Researcher: What surface does this 71-residue minibinder cover on its target, a CYTH domain-containing protein from Chloroflexota?

Target: MIRIRKTYTGVNPELLYAEIRDFTLKQGAVRGEDKLETYTLPDQSADFITRGTLTFNVKGEPGKESLRVHIVGSARGETKLMLDADEAHFPQEKLNAIQEDLDFIFGSYEAEG

Starting binder: SRALRRAYREVIAKAMAYALLDDRSFTMFFDHDAEVKASGVSLEEALRRTRRFLPVLERRARRLARERARQ

In silico complex, binder last:
Amino acid sequence: MIRIRKTYTGVNPELLYAEIRDFTLKQGAVRGEDKLETYTLPDQSADFITRGTLTFNVKGEPGKESLRVHIVGSARGETKLMLDADEAHFPQEKLNAIQEDLDFIFGSYEAEG
Amino acid sequence: SRALRRAYREVIAKAMAYALLDDRSFTMFFDHDAEVKASGVSLEEALRRTRRFLPVLERRARRLARERARQ
């Protein structure tokens, strides 16, 4: 498994979710699960936090994941991204292309975490 | 049920707030969430497991706060 983490400041998690989905589909990935949820914090009624989950399956094998994407964050603060890839079924060159697209659009917002 | 779903969302929201504190906390939450989903358990069991997990994130949050205060 190859695991890539990125932290962004001031990036809308819903926008990041939509863009990374498009970047990944552009590489020919097979869509799996697609979930985006927004929560209010119990003790902080003015703040929202968003969770995004995207999965992509091995071609011809429904339910067998080749890539999982996890996003947690808010536009007012930090948004964290995890890419968790099965290197046997998700080529490194496609991961590199997705990261290049992320860096082109969101690179100036990246932080160390 | 509606009450159970609300309780689960509240616990997840707390866990996500801890997950944003640093990359290790984020990784801990991601791994927990993925494992619960992969296990196919009921919402009630997912809530139970996440409630047991939350103190692990809380302990780390307190460690980070103490380290920040020591500088």
């Amino acid at each position: 498994m190859i695991r890539i983490r990125k932290t962004y400041t001031g990036v809308n998690p819903e926008l990041l979710y939509a863009e990374i989905r498009d970047f990944t589909l552009k590489q020919g990935a097979v869509r799996g699960e697609d979930k985006l949820e927004t929560y209010t914090l119990p003790d902080q009624s003015a703040d929202f936090i968003t969770r995004g989950t995207l999965t992509f399956n091995v071609k011809g094998e429904p339910g067998k994941e080749s890539l999982r994407v996890h996003i947690v964050g808010s536009a007012r603060g930090e948004t964290k991204l995890m890419l968790d890839a099965d290197e046997a079924h998700f080529p490194q060159e496609k991961l590199n292309a997705i990261q290049e697209d992320l860096d082109f659009i969101f690179g100036s917002y990246e932080a160390e975490g | 049920s509606r009450a159970l779903r609300r309780a689960y969302r509240e616990v997840i929201a707390k866990a996500m707030a801890y997950a944003l504190l640093d990359d290790r906390s984020f990784t801990m939450f991601f791994d927990h969430d993925a494992e619960v989903k992969a296990s196919g358990v009921s919402l009630e069991e997912a809530l139970r497991r996440t409630r047991r997990f939350l103190p692990v994130l809380e302990r780390r949050a307190r460690r980070l706060a103490r380290e920040r205060a020591r500088q």

Modeller: Its two helices lie across the target's strands, where Tyr39, Ile49, Val72 and Met82 offer nonpolar surface among charged residues such as Arg3, Arg51 and Lys80. The structures and every shift in binding are computed, with no measurement to confirm them.

Researcher: Taking the start as the current lead, does Asp31Gly, in helix 2, make a better binder?

Modeller: No, it is predicted to be far poorer. Asp31 forms a salt bridge with the target's Arg3, whereas the variant has no reliable docked position. Glycine removes the charge and tends to loosen helices, and either could matter.

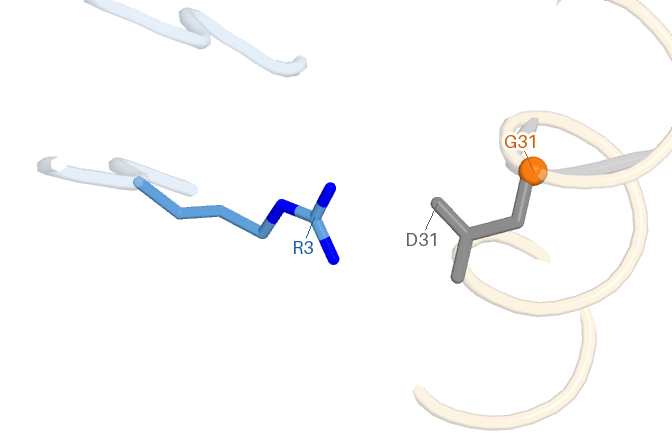
Asp31Gly beside target Arg3, with the old side chain gray, the new residue orange and the target blue. The close-ups each come from a single predicted structure, whose polar contacts are dashed; the discussion ignores those that don't recur across predictions.

Researcher: Good or bad for binding: Phe26Leu, in the same helix?

Modeller: Very bad, by the prediction. Phe26 rests against the target's His70, Val72, Lys80, Leu81 and Met82, of which leucine keeps only Lys80. The binder's Asp23 also loses its hydrogen bond to target Thr7. Leucine probably lacks the reach to fill this site.

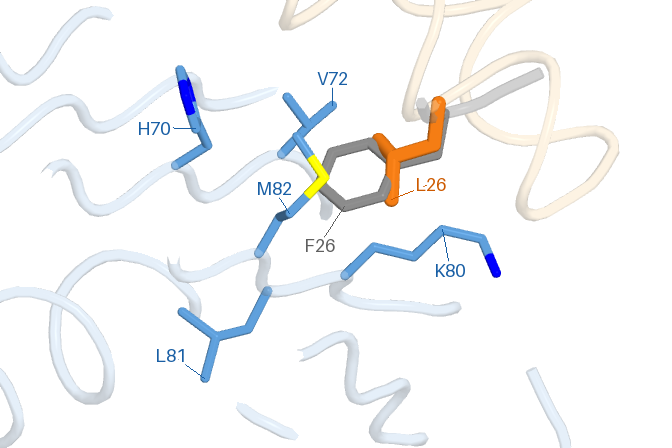
Phe26Leu with target His70, Val72, Lys80, Leu81 and Met82.

Researcher: How does Thr27Tyr, next door, fare?

Modeller: It is expected to fare far worse. Thr27 hydrogen-bonds to the target's Arg5 and touches Met82. With tyrosine the binder cannot be placed with confidence, perhaps because the ring is too large for that space.

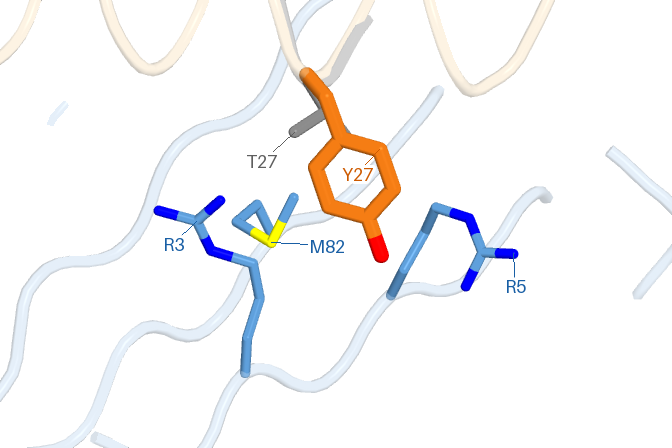
Thr27Tyr with target Arg3, Arg5 and Met82.

Researcher: True or false: with Met16His, in helix 1, binding falls below that of the current lead.

Modeller: True, predicted binding falls sharply. Met16 spans the target's Tyr39, Ile49, Arg51 and Val72, while histidine loses Tyr39 and Ile49. A polar ring seems a poor substitute for a flexible, oily chain.

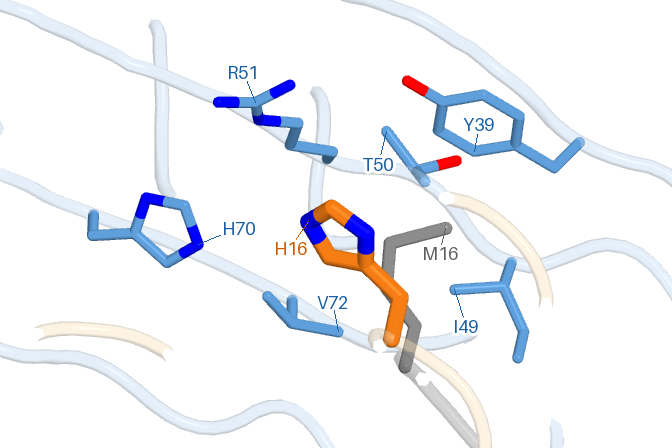
Met16His with target Tyr39, Ile49, Arg51 and Val72.

Researcher: Would Leu20Trp, further along helix 1, bind more weakly or more strongly?

Modeller: Much more weakly, as modelled. Leu20 nestles against the target's Ile49, Val72, Gly73 and Lys80. Tryptophan yields no dependable complex, which suggests crowding.

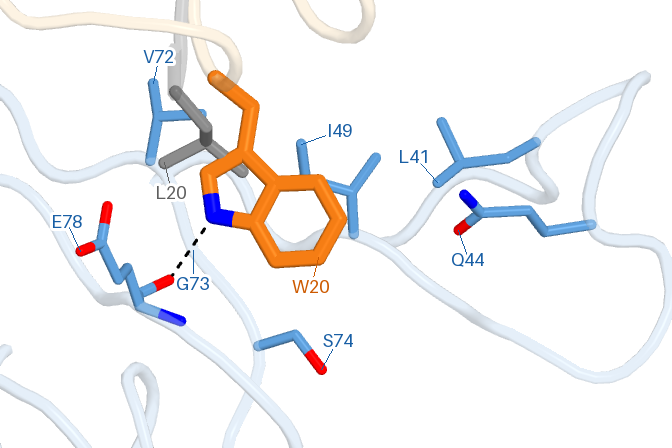
Leu20Trp with target Ile49, Val72, Gly73 and their neighbours.

Researcher: A colleague thinks Phe26Met binds more poorly. Is that so?

Modeller: No, computed binding is comparable. Methionine keeps the target's Lys80, Leu81 and Met82, and trades His70 and Val72 for Arg5. Its long chain apparently reaches where leucine cannot, so a ring seems optional. The current lead keeps phenylalanine.

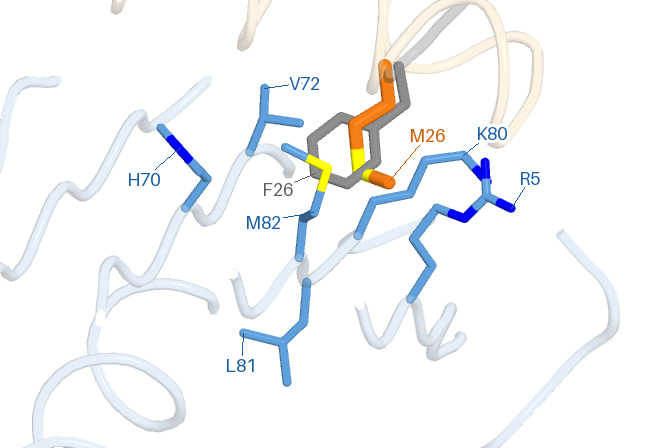
Phe26Met with target Arg5, His70, Val72, Lys80, Leu81 and Met82.

Researcher: Does Asp22Asn, in the loop between the helices, make a better binder?

Modeller: No, the two are predicted to be on par. Aspartate only grazes the target's Lys80, and asparagine brushes Lys80 and Gly113. The negative charge looks dispensable, though Asp22 stays.

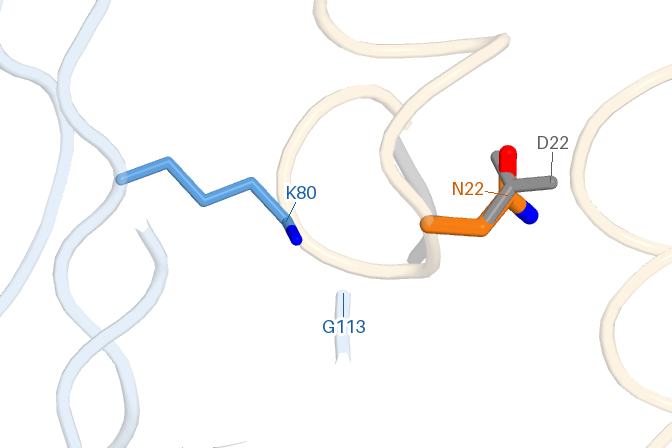
Asp22Asn with target Lys80 and Gly113.

Researcher: Is Phe26Asp good or bad for binding?

Modeller: Bad, with a large predicted loss. Where phenylalanine covers the patch around target Val72 and Met82, aspartate gives no trustworthy arrangement. Burying a short, charged side chain there is probably costly.

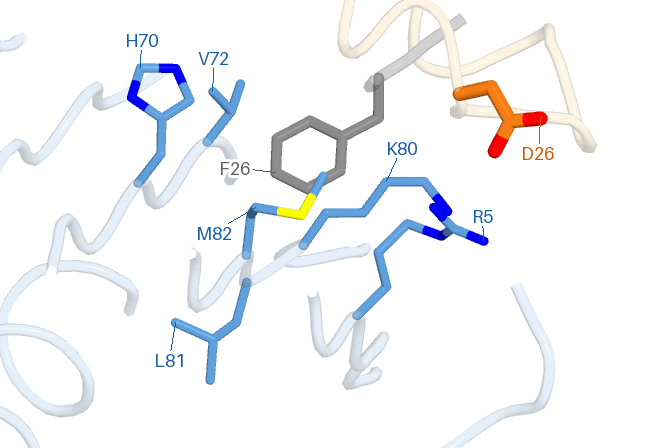
Phe26Asp, laid onto the earlier design's pose, with target His70, Val72, Lys80 and Met82.

Researcher: How does Asp22Arg compare with the current lead?

Modeller: It fares far worse in the prediction. Aspartate has only a glancing contact with target Lys80, yet arginine leaves the binder's placement uncertain. Repulsion from that lysine is one possibility, and a disturbed loop is another.

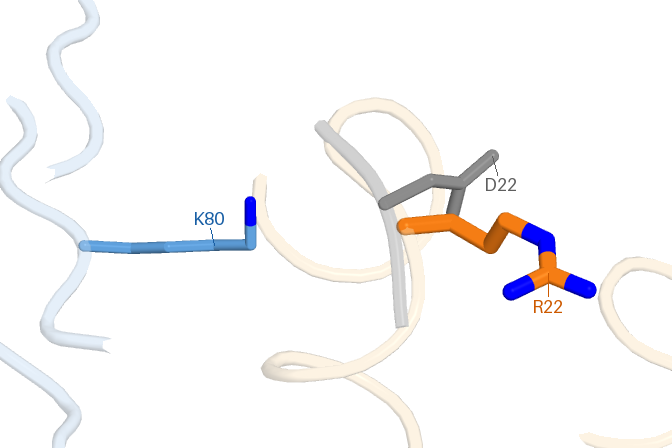
Asp22Arg with target Lys80.

Researcher: True or false: Phe30Lys, in helix 2, weakens binding.

Modeller: True, it is expected to bind less well. Phe30 lies against the target's Arg3, Arg68, His70, Met82 and Asp84. Lysine keeps His70 and Met82 and makes a salt bridge to Asp84, but loses Arg68 and brings positive charge near Arg3. Those costs seem to outweigh the bridge.

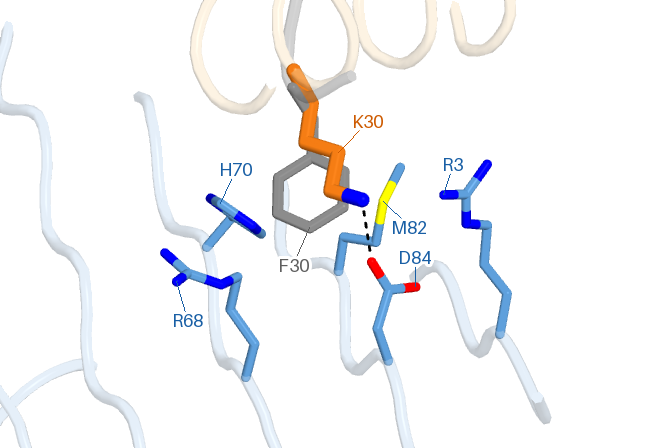
Phe30Lys with target Arg3, Arg68, His70, Met82 and Asp84.

Researcher: Would Leu20Val be weaker or stronger?

Modeller: Probably neither, as modelled binding is roughly equal. Valine retains target Val72 but gives up Ile49, Gly73 and Lys80. This position appears to tolerate shrinking better than enlargement. Leucine remains in the current lead.

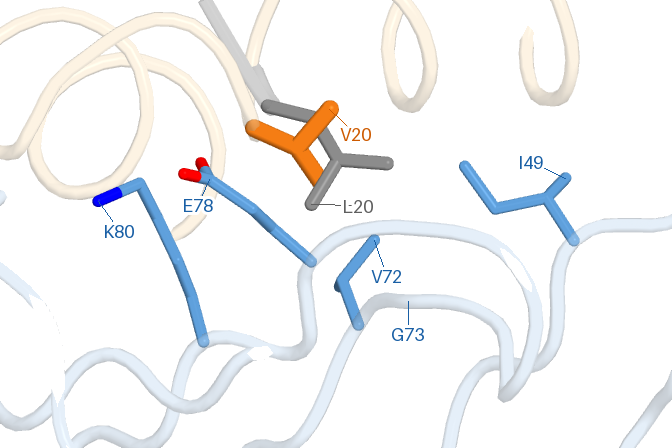
Leu20Val with target Ile49, Val72, Gly73 and Lys80.

Researcher: My colleague suspects Phe26Asn binds more poorly. Does it?

Modeller: Yes, far more poorly by the prediction. Phenylalanine's broad contact around target Val72 and Met82 gives way to no convincing fit. Since asparagine is neutral, aspartate's trouble probably goes beyond charge: both are short and polar.

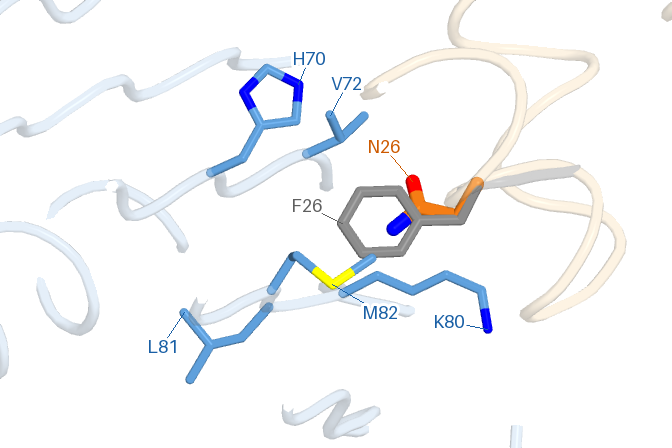
Phe26Asn, laid onto the earlier design's pose, with target His70, Val72, Lys80 and Met82.

Researcher: Is the Leu4Val variant, altered early in helix 1, a better binder?

Modeller: Yes, it is predicted to be better, and it becomes the current lead. Neither side chain has a lasting contact with the target. Elsewhere, binder Phe26 loses touch with target His70, so the contacts do not explain the gain.

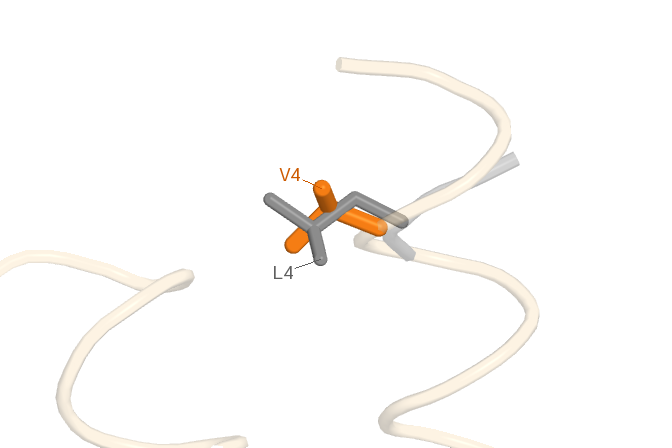
Leu4Val, with no target residue near enough to draw.

Researcher: With Val4 in place, is Asp22Tyr good or bad?

Modeller: Bad, with much weaker computed binding. Both residues merely skim target Lys80, but binder Asp23 and Phe29 lose their packing against target Arg5 and Arg51, respectively. Taken with asparagine and arginine, this suggests the loop resists bulky replacements.

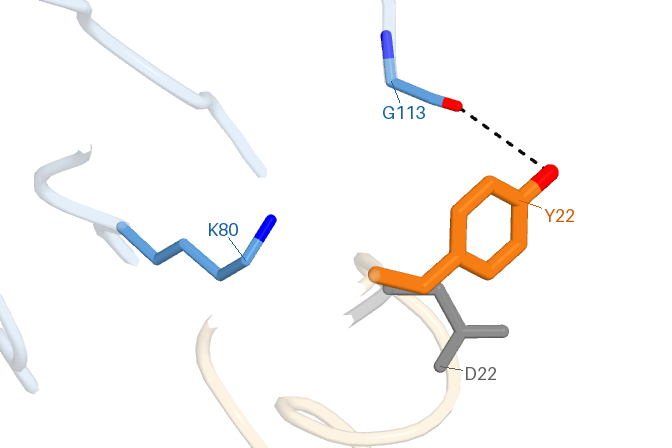
Asp22Tyr with target Lys80 and Gly113.

Researcher: How does Lys37Arg, in helix 2, fare?

Modeller: About equally, as predicted, so lysine stays. Both form a salt bridge with target Glu33 and sit near its Arg68. Arginine also approaches the target's Lys35 and Arg51, adding like-charge neighbours with no evident net effect.

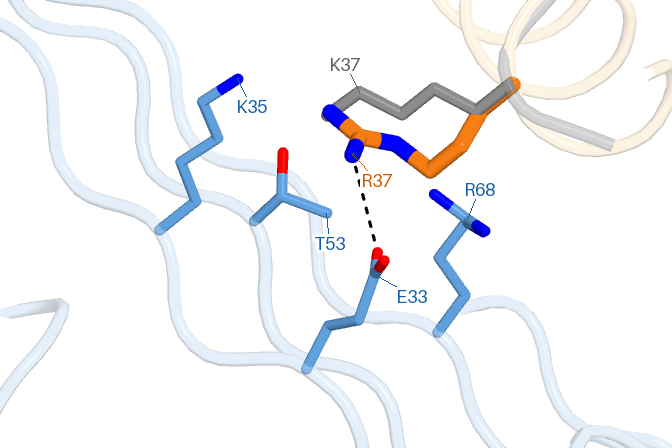
Lys37Arg with target Glu33, Lys35 and Arg68.

Researcher: True or false: with Ala34Leu, in helix 2, the binder falls behind the current lead.

Modeller: False, it is predicted to bind better, and the swap is carried forward. Alanine and leucine both contact target Arg68, while binder Phe29 loses target Arg51 and Val72. Leucine may cover more of the arginine's hydrocarbon stem, though the contacts alone do not settle it.

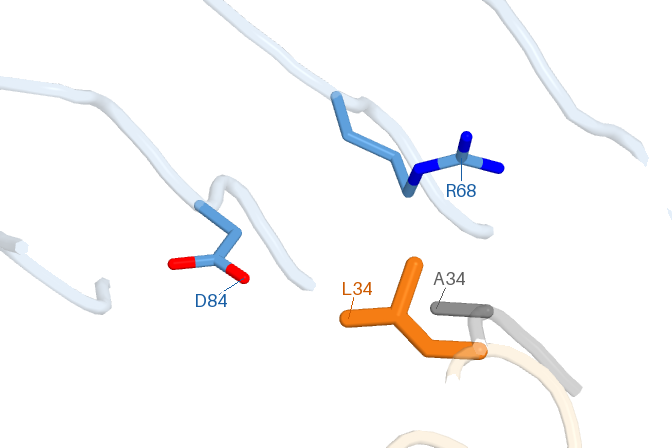
Ala34Leu with target Arg68 and Asp84.

Researcher: On top of Val4 and Leu34, would Phe30Val bind more weakly or more strongly?

Modeller: More strongly, as modelled, making it the current lead. Valine keeps target His70 and Met82 while releasing Arg3, Arg68 and Asp84. Binder Leu34 now reaches His70, and Phe29 leaves it. A compact side chain may let Leu34 settle in, without the charge that lysine brings.

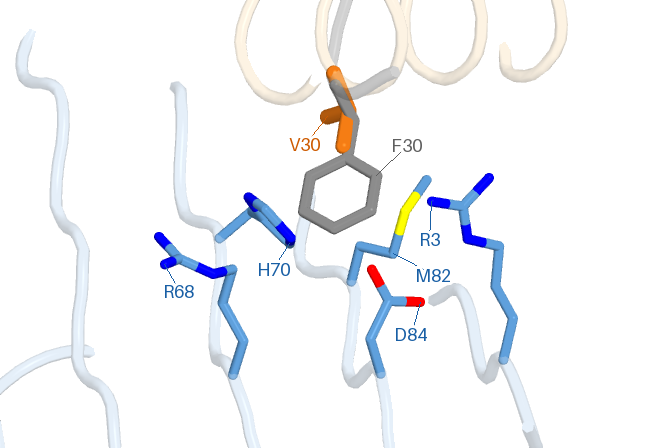
Phe30Val with target Arg3, Arg68, His70, Met82 and Asp84.

Researcher: Which design is best overall?

Modeller: The one combining Leu4Val, Ala34Leu and Phe30Val. It is predicted to bind far better than the start, with a confidently modelled interface.

Final binder: SRAVRRAYREVIAKAMAYALLDDRSFTMFVDHDLEVKASGVSLEEALRRTRRFLPVLERRARRLARERARQ

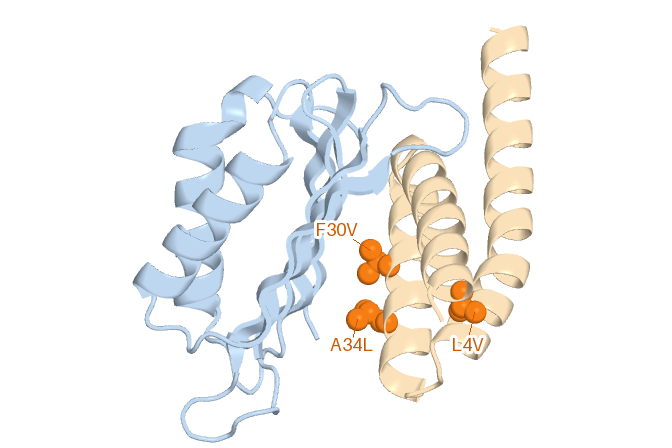
The final complex, with the target pale blue, the binder pale orange and the changed side chains as orange spheres.

Researcher: What does this target want from a binder?

Modeller: The predictions favor a nonpolar centre: binder Met16 across target Tyr39 and Ile49, leucine or valine at 20 against Val72, and phenylalanine or methionine at 26 reaching Leu81 and Met82. Leu34 and Val30 suit the area around target His70, although Val30 is only assessed alongside Leu34. Val4 is favored for reasons the interface does not reveal.

Around that centre, the best design pairs binder Asp23, Asp31 and Asp33 with target Lys80, Arg3 and Arg51, respectively, and binder Thr27 with target Arg5. Loop position 22 accepts aspartate or asparagine. The predictions argue against large replacements at 20, 22 and 27, histidine at 16, leucine or short polar residues at 26, lysine at 30 and glycine at 31.